# A helical minibinder against a winged helix-turn-helix regulator

The target was a winged helix-turn-helix transcriptional regulator from Eubacteriales, possibly a single domain of the full protein.

Target sequence: MNWVQEKIKDYYAVWLGIDRAYEEWASARHITSHTLFVLYGVWQNNGHSTQKQICEQWCMPKQTVHTILKSLQERDMLEIRPLPTDRRNKEIRFTSSGREFADQILGELFSLEETVMVQMGETQCEQMIKSGHLFLELFQKNMKKGN

Starting binder sequence: SSSSEVREAFIEILEYKLEKLMALLAEYIAVFERQRARSGGDDDDDDVEEFEENARELIEEMEEILRQLEAARQ

Backbone model:
């Protein structure tokens, strides 16, 4: 019992620590971690996405994504247009400035993440992913039992 | 105790989430105010309604976190 409570505490601390690390990294570049992830979502889809796709990709509330998109539009990084079939689901495209910014900042992020993974080594990375999948599977299984 | 430490760790996560939402709302308000200044205050009624609805939703999310913090601190 005591070791389990310690591991729950450690799990929370690791989760918070990782999230804060991304936030600190993004803050040094004058954006938030949420903004960084939105930029990645648009970039991954060849500079073109929808608000709904971004919300679904990151499991982010629509109001959170909306505020980030408005901020990026103000900075001339995105063009935003209502879709003809669903005005609540907006079409999103990089501007030239936005694509250049995203290429640079995401390139830096990917390089950092690659360095971290290389330093962890293949075995530790594989074990991390395996343990993450197991945790997720067990969480989802037991979440349904407790409905 | 270790249960007290788990609770304190959870409280820290909630405080962090609240801090991020407060910053997000502040940025959203600032963006909207700058947009109004550029248009000379001649905003479309739909734009004002959209802003108010989304701001309300952000505030509701913050209120939920505050409820969770109150519960966790007892």
């Amino acid at each position: 019992m005591n070791w389990v409570q310690e591991k729950i505490k450690d799990y929370y601390a690791v989760w918070l620590g990782i999230d804060r690390a991304y936030e600190e990294w993004a803050s040094a570049r004058h954006i938030t971690s949420h903004t960084l992830f939105v930029l990645y979502g648009v970039w991954q889809n060849n500079g073109h996405s929808t608000q709904k796709q971004i919300c679904e990709q990151w499991c982010m509330p629509k109001q959170t994504v909306h505020t980030i998109l408005k901020s990026l539009q103000e900075r001339d990084m995105l063009e935003i247009r209502p879709l003809p079939t669903d005005r609540r689901n907006k079409e999103i495209r990089f501007t030239s400035s936005g694509r250049e910014f995203a290429d640079q900042i995401l390139g830096e992020l990917f390089s950092l993440e690659e360095t971290v993974m290389v330093q962890m080594g293949e075995t530790q990375c594989e074990q991390m992913i395996k343990s993450g999948h197991l945790f997720l599977e067990l969480f989802q299984k037991n979440m349904k039992k407790g409905n | 105790s270790s249960s007290s430490e788990v609770r304190e760790a959870f409280i820290e996560i909630l405080e962090y989430k609240l801090e991020k939402l407060m910053a997000l709302l502040a940025e959203y308000i600032a963006v909207f105010e700058r947009q109004r200044a550029r248009s000379g205050g001649d905003d479309d009624d739909d734009d004002v309604e959209e802003f108010e609805e989304n701001a309300r939703e952000l505030i509701e999310e913050m209120e939920e976190i505050l409820r969770q913090l109150e519960a966790a601190r007892q």

Every statement about binding here rests on a computed assessment of a predicted structure, and nothing was measured.

## The ends of helix 1 and the contacts of helix 2

The first mutant, V6L+R38E, ranked far lower than the parent sequence (the best design so far, at this point the starting binder). Both changes lay in binder helix 1. L6 rested against target Q5, I8 and K9 as valine had, but nearby A9 and F10 of the binder lost their contact with target Y12. Toward the other end of the helix, the charge reversal removed the salt bridge from R38 to target E74, and E38 found no lasting partner. The bulkier leucine, the lost ion pair or both could have been responsible.

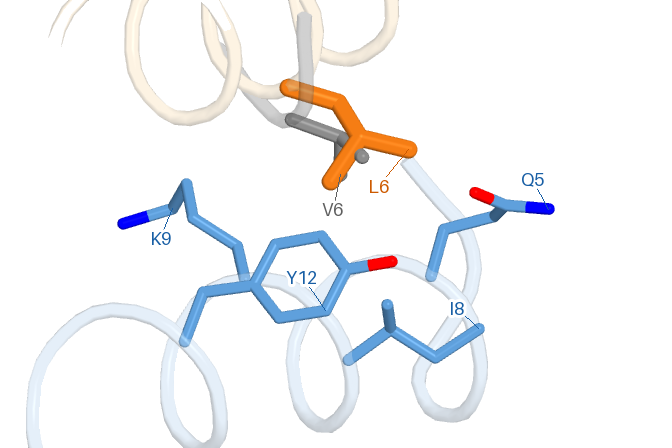
V6L is shown with target Q5, I8, K9 and Y12, with the old side chain in gray, the new one in orange and the target's residues in blue. Each close-up shows one of several predicted models, with close polar atoms joined by dashes; only those that persist from model to model count as bonds in the text.

Q35D+E57Y was computed to be strongly unfavorable. In helix 1, Q35 had only grazed target K70, whereas D35 formed a salt bridge with it but also brought a negative charge near target E74. In helix 2, E57 had paired with target K62 and lain against Q63, while Y57 gave up the pairing and hardly reached Q63. Neighboring contacts shifted too, with binder L24 moving from target T67 to Q63 and binder E27 losing its hydrogen bond to target S71. The new salt bridge evidently did not offset the rest.

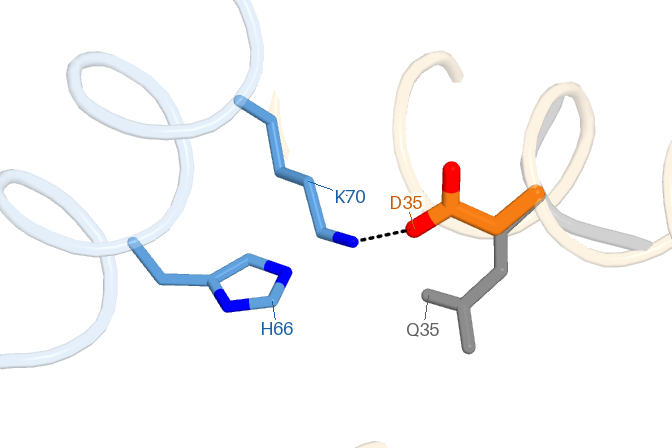
Q35D is shown with target H66 and K70, with the old binder laid onto the new pose.

L58H, in helix 2, left the ranking about where it was. Leucine had simply leaned against target Q63. Histidine kept that contact and added hydrogen bonds to the backbone of Q63 and to target T67. Such bonds must repay the cost of stripping water from polar groups, which may be why they brought no clear gain here. The change was not kept.

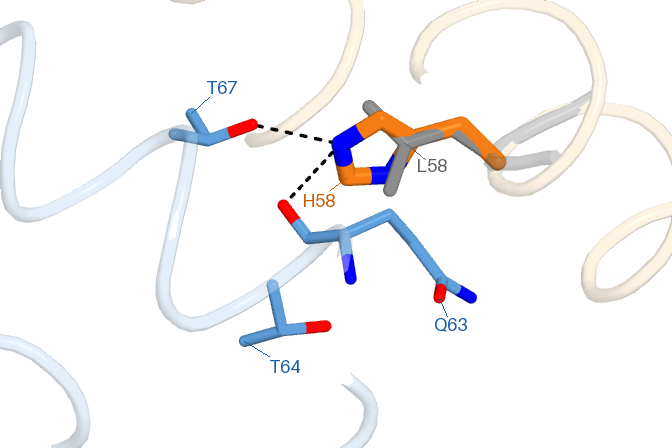
L58H is shown with target Q63, T64 and T67.

For V31L+E57L, the predicted effect was positive. L31 in helix 1 occupied the same site as valine, against target K70, S71 and E74, where its longer side chain may have better covered the aliphatic parts of the lysine and glutamate. L57 kept the contact with target Q63 but had no salt bridge to K62, so that ion pair was not essential at this position. Binder R34 also stopped lying against target E74, though it kept its salt bridge. Neither leucine could be credited alone, and both entered the parent sequence.

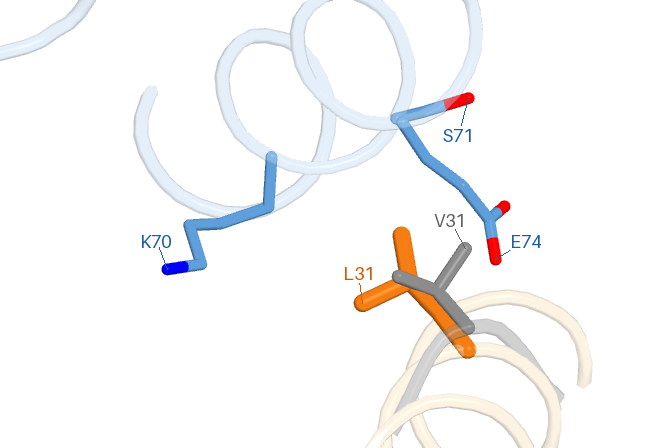
V31L is shown with target K70, S71 and E74.

## The surface around target Q63, T64, H66 and T67

L24F was predicted to be very harmful. L24, in the middle of helix 1, had sat against target T64 and T67, and with phenylalanine there the complex could not be modelled reliably. A rigid aromatic ring may have been too large for the space beside the threonines, although no dependable contacts were available to confirm this.

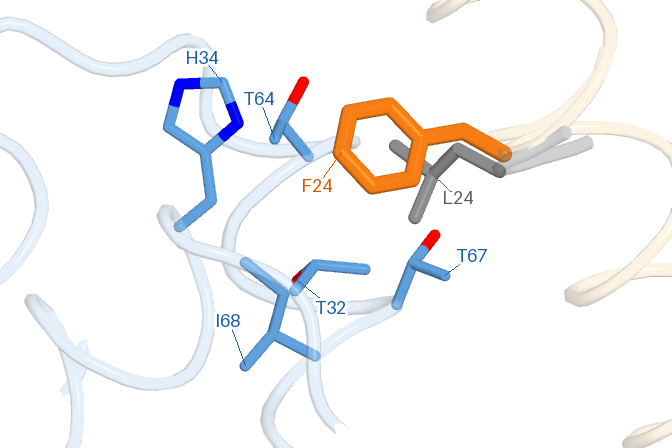
L24F is shown with target T32, H34, T64, T67 and I68.

A large drop in rank came with Y28M+N54E. Y28 in helix 1 had hydrogen-bonded to target H66 and lain against H66 and T67, while N54 touched H66 from helix 2. The mutant's position on the target was uncertain, so its new contacts could not be read. Methionine lacks tyrosine's ring and hydroxyl, and glutamate adds length and charge, so either change could have disturbed the fit around the histidine.

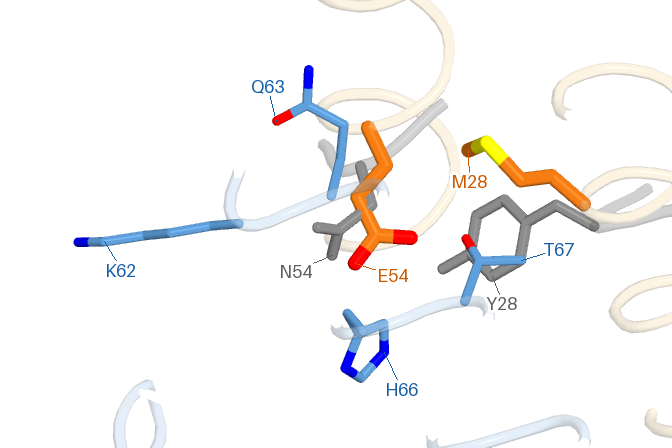
Y28M and N54E are shown with target K62, Q63, H66 and T67.

L58H, now made in the parent sequence carrying L31 and L57, was computed to be favorable. As before, histidine kept leucine's contact with target Q63 and added hydrogen bonds to its backbone and to T67. This time the binder's neighboring residues joined in: N54 reached Q63, and the backbone of L57 hydrogen-bonded to it. Farther away, binder R34 settled back against target E74. The value of the histidine thus appeared to depend on its background, perhaps because the leucines allowed a closer fit around Q63. H58 was carried forward.

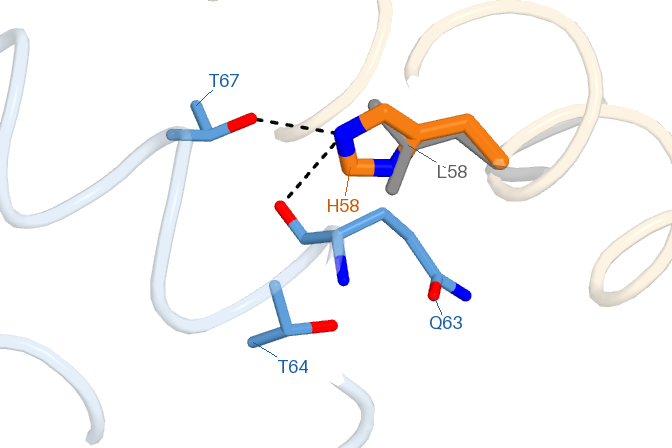
L58H is shown with target Q63, T64 and T67.

## Helix 1 from target Y12 to T67

K20Q+S39A was predicted to be harmless but no improvement, and was not kept. Binder K20 had formed salt bridges with target D19 and E23, whereas Q20 only brushed these residues and target S33 and H34. Position 39 had no persistent contact as either serine or alanine. Binder L24 also lost touch with target T67. Well matched as lysine was to the acidic patch, its salt bridges seemed dispensable in this mutant.

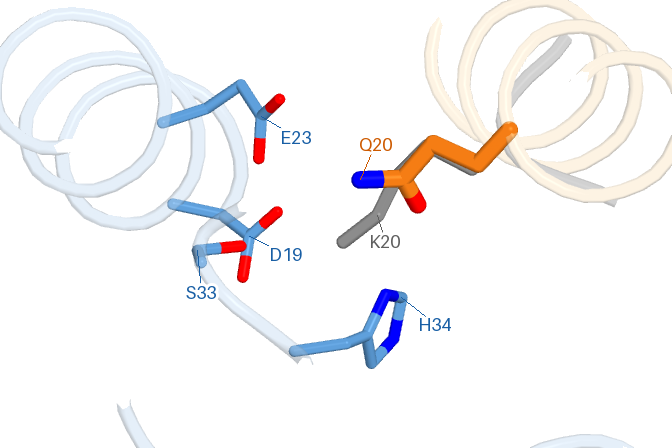
K20Q is shown with target D19, E23, S33 and H34.

The predicted effect of F10V+E12L was negative. V10 still met target Y12, though with a smaller side chain than phenylalanine. Binder E12 had lain along target L16 and formed a salt bridge with R20, and leucine did neither. Glutamate suits such a site because its methylene groups can touch a nonpolar residue while its tip reaches a positive charge. Losing this arrangement was a plausible cause, but so was losing the ring at position 10.

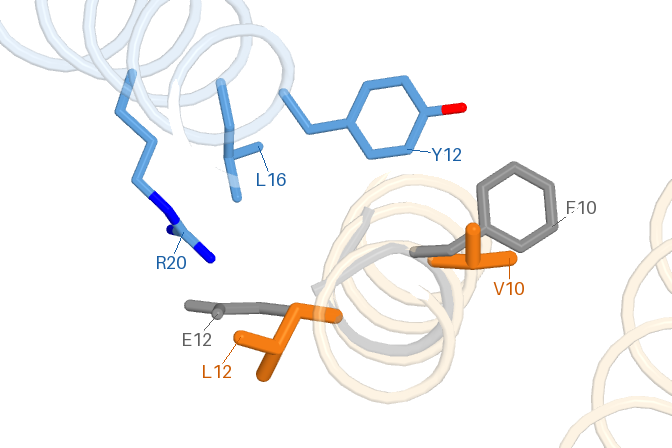
F10V and E12L are shown with target Y12, L16 and R20.

K17I ranked far below the parent sequence. Binder K17 had made only marginal contact with target W15, yet the isoleucine mutant could not be placed on the target with any certainty. So light a contact did not explain so large an effect. A branched, nonpolar residue may have altered the binder's helix or its seating on the target.

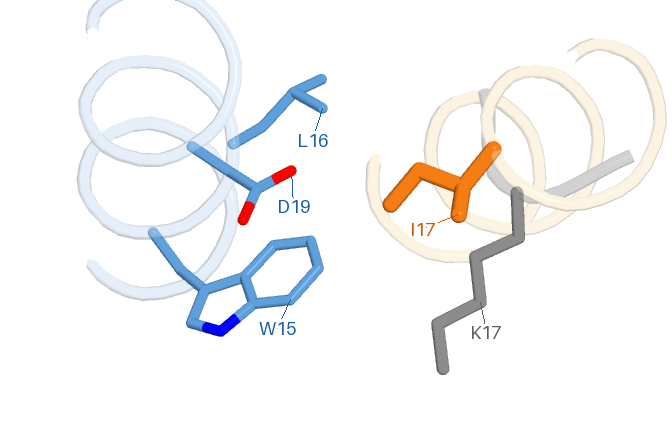
K17I is shown with target W15, L16 and D19, with the mutant laid onto the pose of the parent sequence.

With L24I, the predicted effect was essentially neutral. Isoleucine kept leucine's contact with target T67 but not with T64, and the distant hydrogen bond from binder S2 to target Q5 disappeared. Taken with L24F, this suggested that the site accepted a different shape at leucine's size more readily than a larger ring. The parent sequence retained L24.

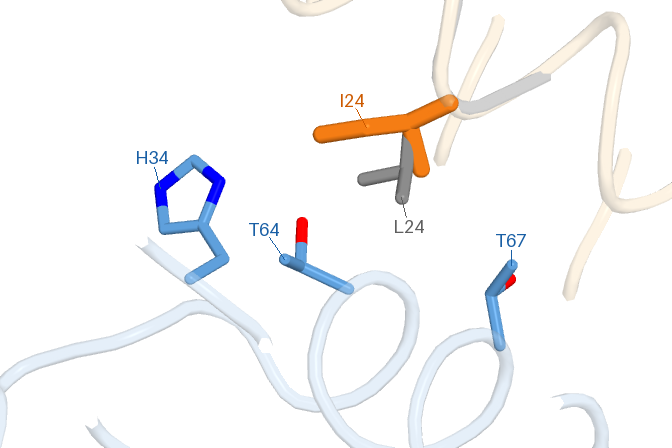
L24I is shown with target H34, T64 and T67.

K20N+N54R was computed to be highly unfavorable. It replaced the lysine that paired with target D19 and E23, and the asparagine that lay against target Q63 and H66. No trustworthy model of the complex emerged. Since glutamine had been tolerated at position 20, loss of that charge alone seemed an unlikely explanation. A long, positive arginine near target K62 was a reasonable suspect, but the shorter asparagine at position 20 could not be excluded.

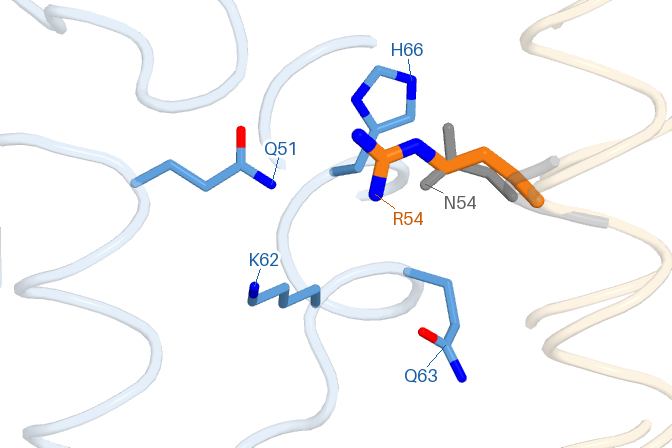
N54R is shown with target Q51, K62, Q63 and H66.

E12D+L24Q ranked lower than the parent sequence. Aspartate kept the charge of binder E12 but, being a methylene shorter, lost the salt bridge to target R20 and scarcely met L16. Q24 lay against target T64 and hydrogen-bonded to it, while giving up leucine's contact with T67. Insufficient reach at position 12, added polarity at position 24, or both may have outweighed the new bond.

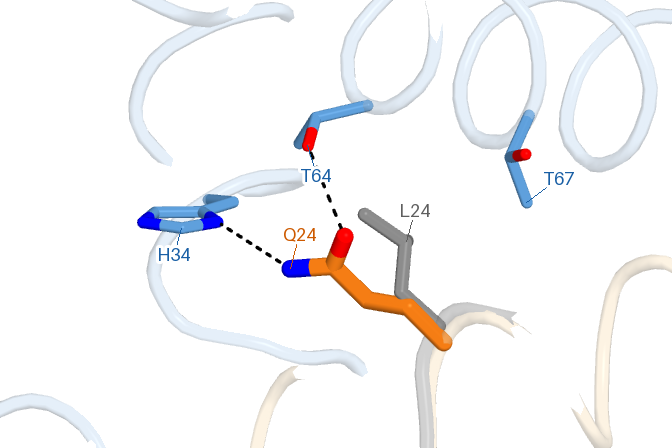
L24Q is shown with target H34, T64 and T67.

## Aromatic, charged and aliphatic positions of helix 1

F10Y was predicted to be neither helpful nor harmful, and was not adopted. Tyrosine lay against target Y12 as phenylalanine had, and its hydroxyl found no new partner. Elsewhere, binder S2 lost its hydrogen bond to target Q5, and binder N54 its contact with target Q63. Either aromatic ring appeared to serve beside Y12.

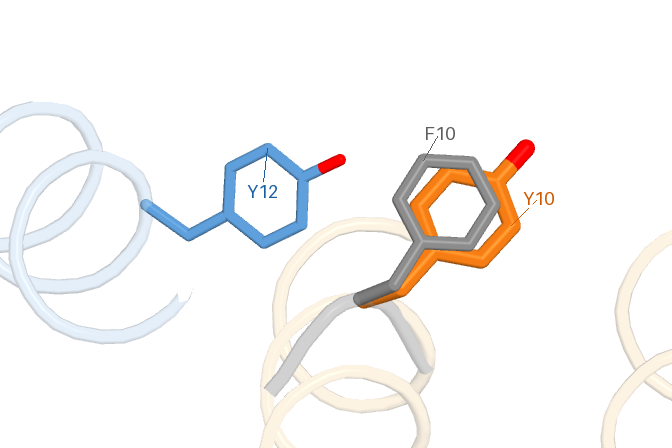
F10Y is shown with target Y12.

For K20R+L31N, the predicted effect was strongly negative. Arginine preserved lysine's salt bridges to target D19 and E23 and added hydrogen bonds to S33 and H34. N31, however, made only glancing contact with target T67, K70, S71 and E74, whereas leucine had rested firmly against the last three. The contacts pointed toward lost nonpolar packing at position 31, although arginine was never tested alone and might also have carried a cost.

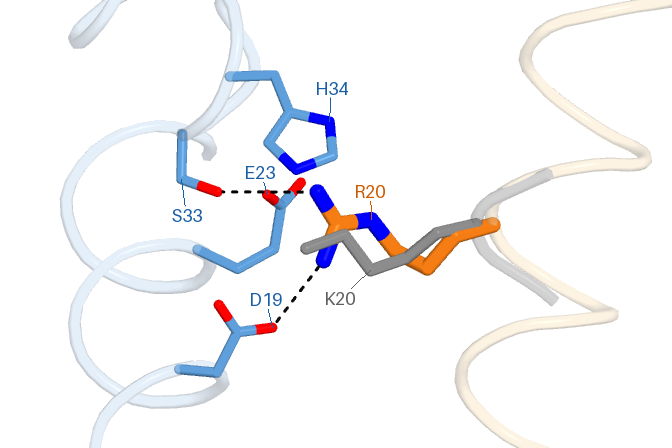
K20R is shown with target D19, E23, S33 and H34.

E5D ranked about level with the parent sequence and was set aside. Near the start of helix 1, glutamate had only skimmed target K9, and aspartate sat more closely against it without forming a salt bridge. This position at the edge of the interface seemed indifferent to the length of its acidic side chain.

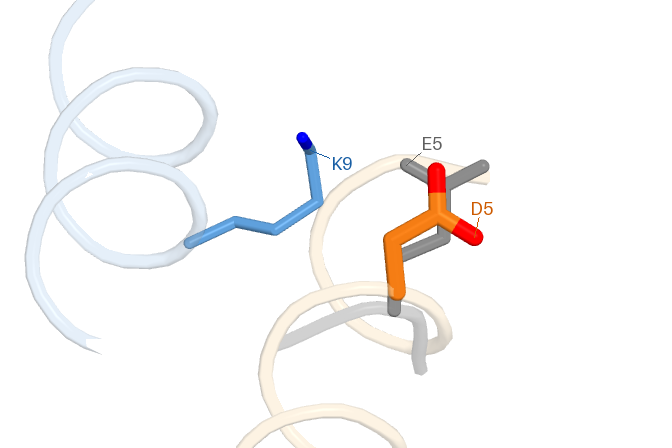
E5D is shown with target K9.

Y16E was predicted to be harmful. Binder Y16 had spread across target L16, D19 and R20 and hydrogen-bonded to D19. Glutamate still touched L16 and R20 and gained a salt bridge with R20, but it lost the hydrogen bond and put a negative charge beside D19. With opposite charges adjacent on the target, a broad, neutral ring able to donate a hydrogen bond was probably the better match.

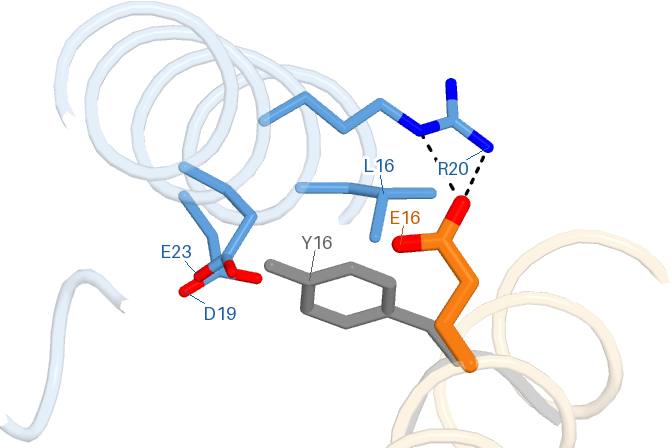
Y16E is shown with target L16, D19, R20 and E23.

F10A+L24V ranked much lower. A10 still touched target Y12, V24 still touched target T64 and T67, and binder E27 gained a contact with T67, so the pattern of partners did not explain the drop. Both side chains had shrunk, however, and presumably buried less nonpolar surface against the same residues. Their separate shares in the outcome were unknown.

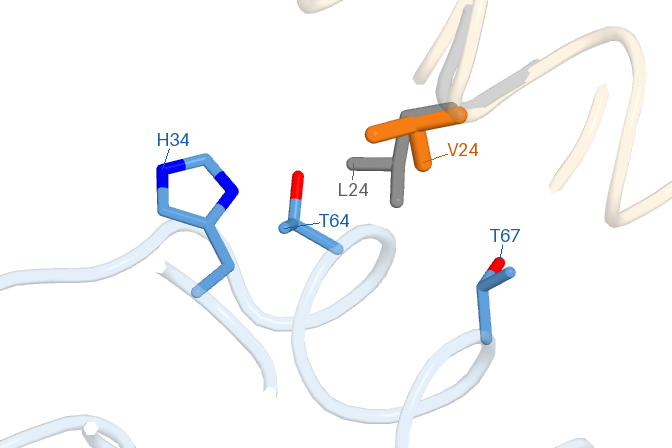
L24V is shown with target H34, T64 and T67.

## The complete interface

The best design overall carried V31L+E57L+L58H. It ranked far higher than the starting binder, and its interface was predicted with confidence.

Final binder sequence: SSSSEVREAFIEILEYKLEKLMALLAEYIALFERQRARSGGDDDDDDVEEFEENARLHIEEMEEILRQLEAARQ

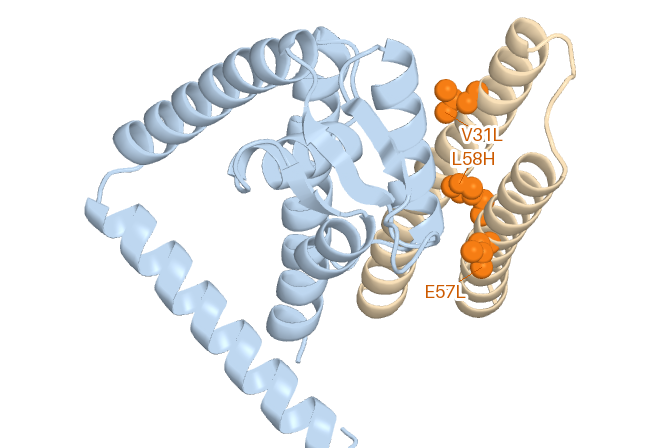
The final complex is shown with the target in pale blue, the binder in pale orange and the side chains that differ from the start as orange spheres.

Along binder helix 1, the predictions favored an aromatic residue at position 10 beside target Y12, glutamate at 12 reaching target L16 and R20, and tyrosine at 16 bonding to target D19. Binder I13, which lay against target Y12, W15 and L16, was never varied. Farther along, they favored leucine or isoleucine at 24 against target T67, tyrosine at 28 against H66, and leucine at 31 across K70, S71 and E74, with arginines at 34 and 38 pairing with E74. In helix 2, they favored N54, L57 and H58 gathered around target Q63, with the histidine helping only once L31 and L57 were present. Many of these preferences were inferred from paired changes and were correspondingly less certain.

The predictions tolerated aspartate at binder position 5 and glutamine at 20, but argued against phenylalanine at 24, isoleucine at 17 and glutamate at 16. More tentatively, they disfavored small residues at 10, a short polar residue at 31, charged residues at 54 and a charge reversal at 38. Across these mutants, a new salt bridge or hydrogen bond did not rescue a design that lost packing elsewhere, and the predictions favored adding polar contacts where the surrounding fit was preserved.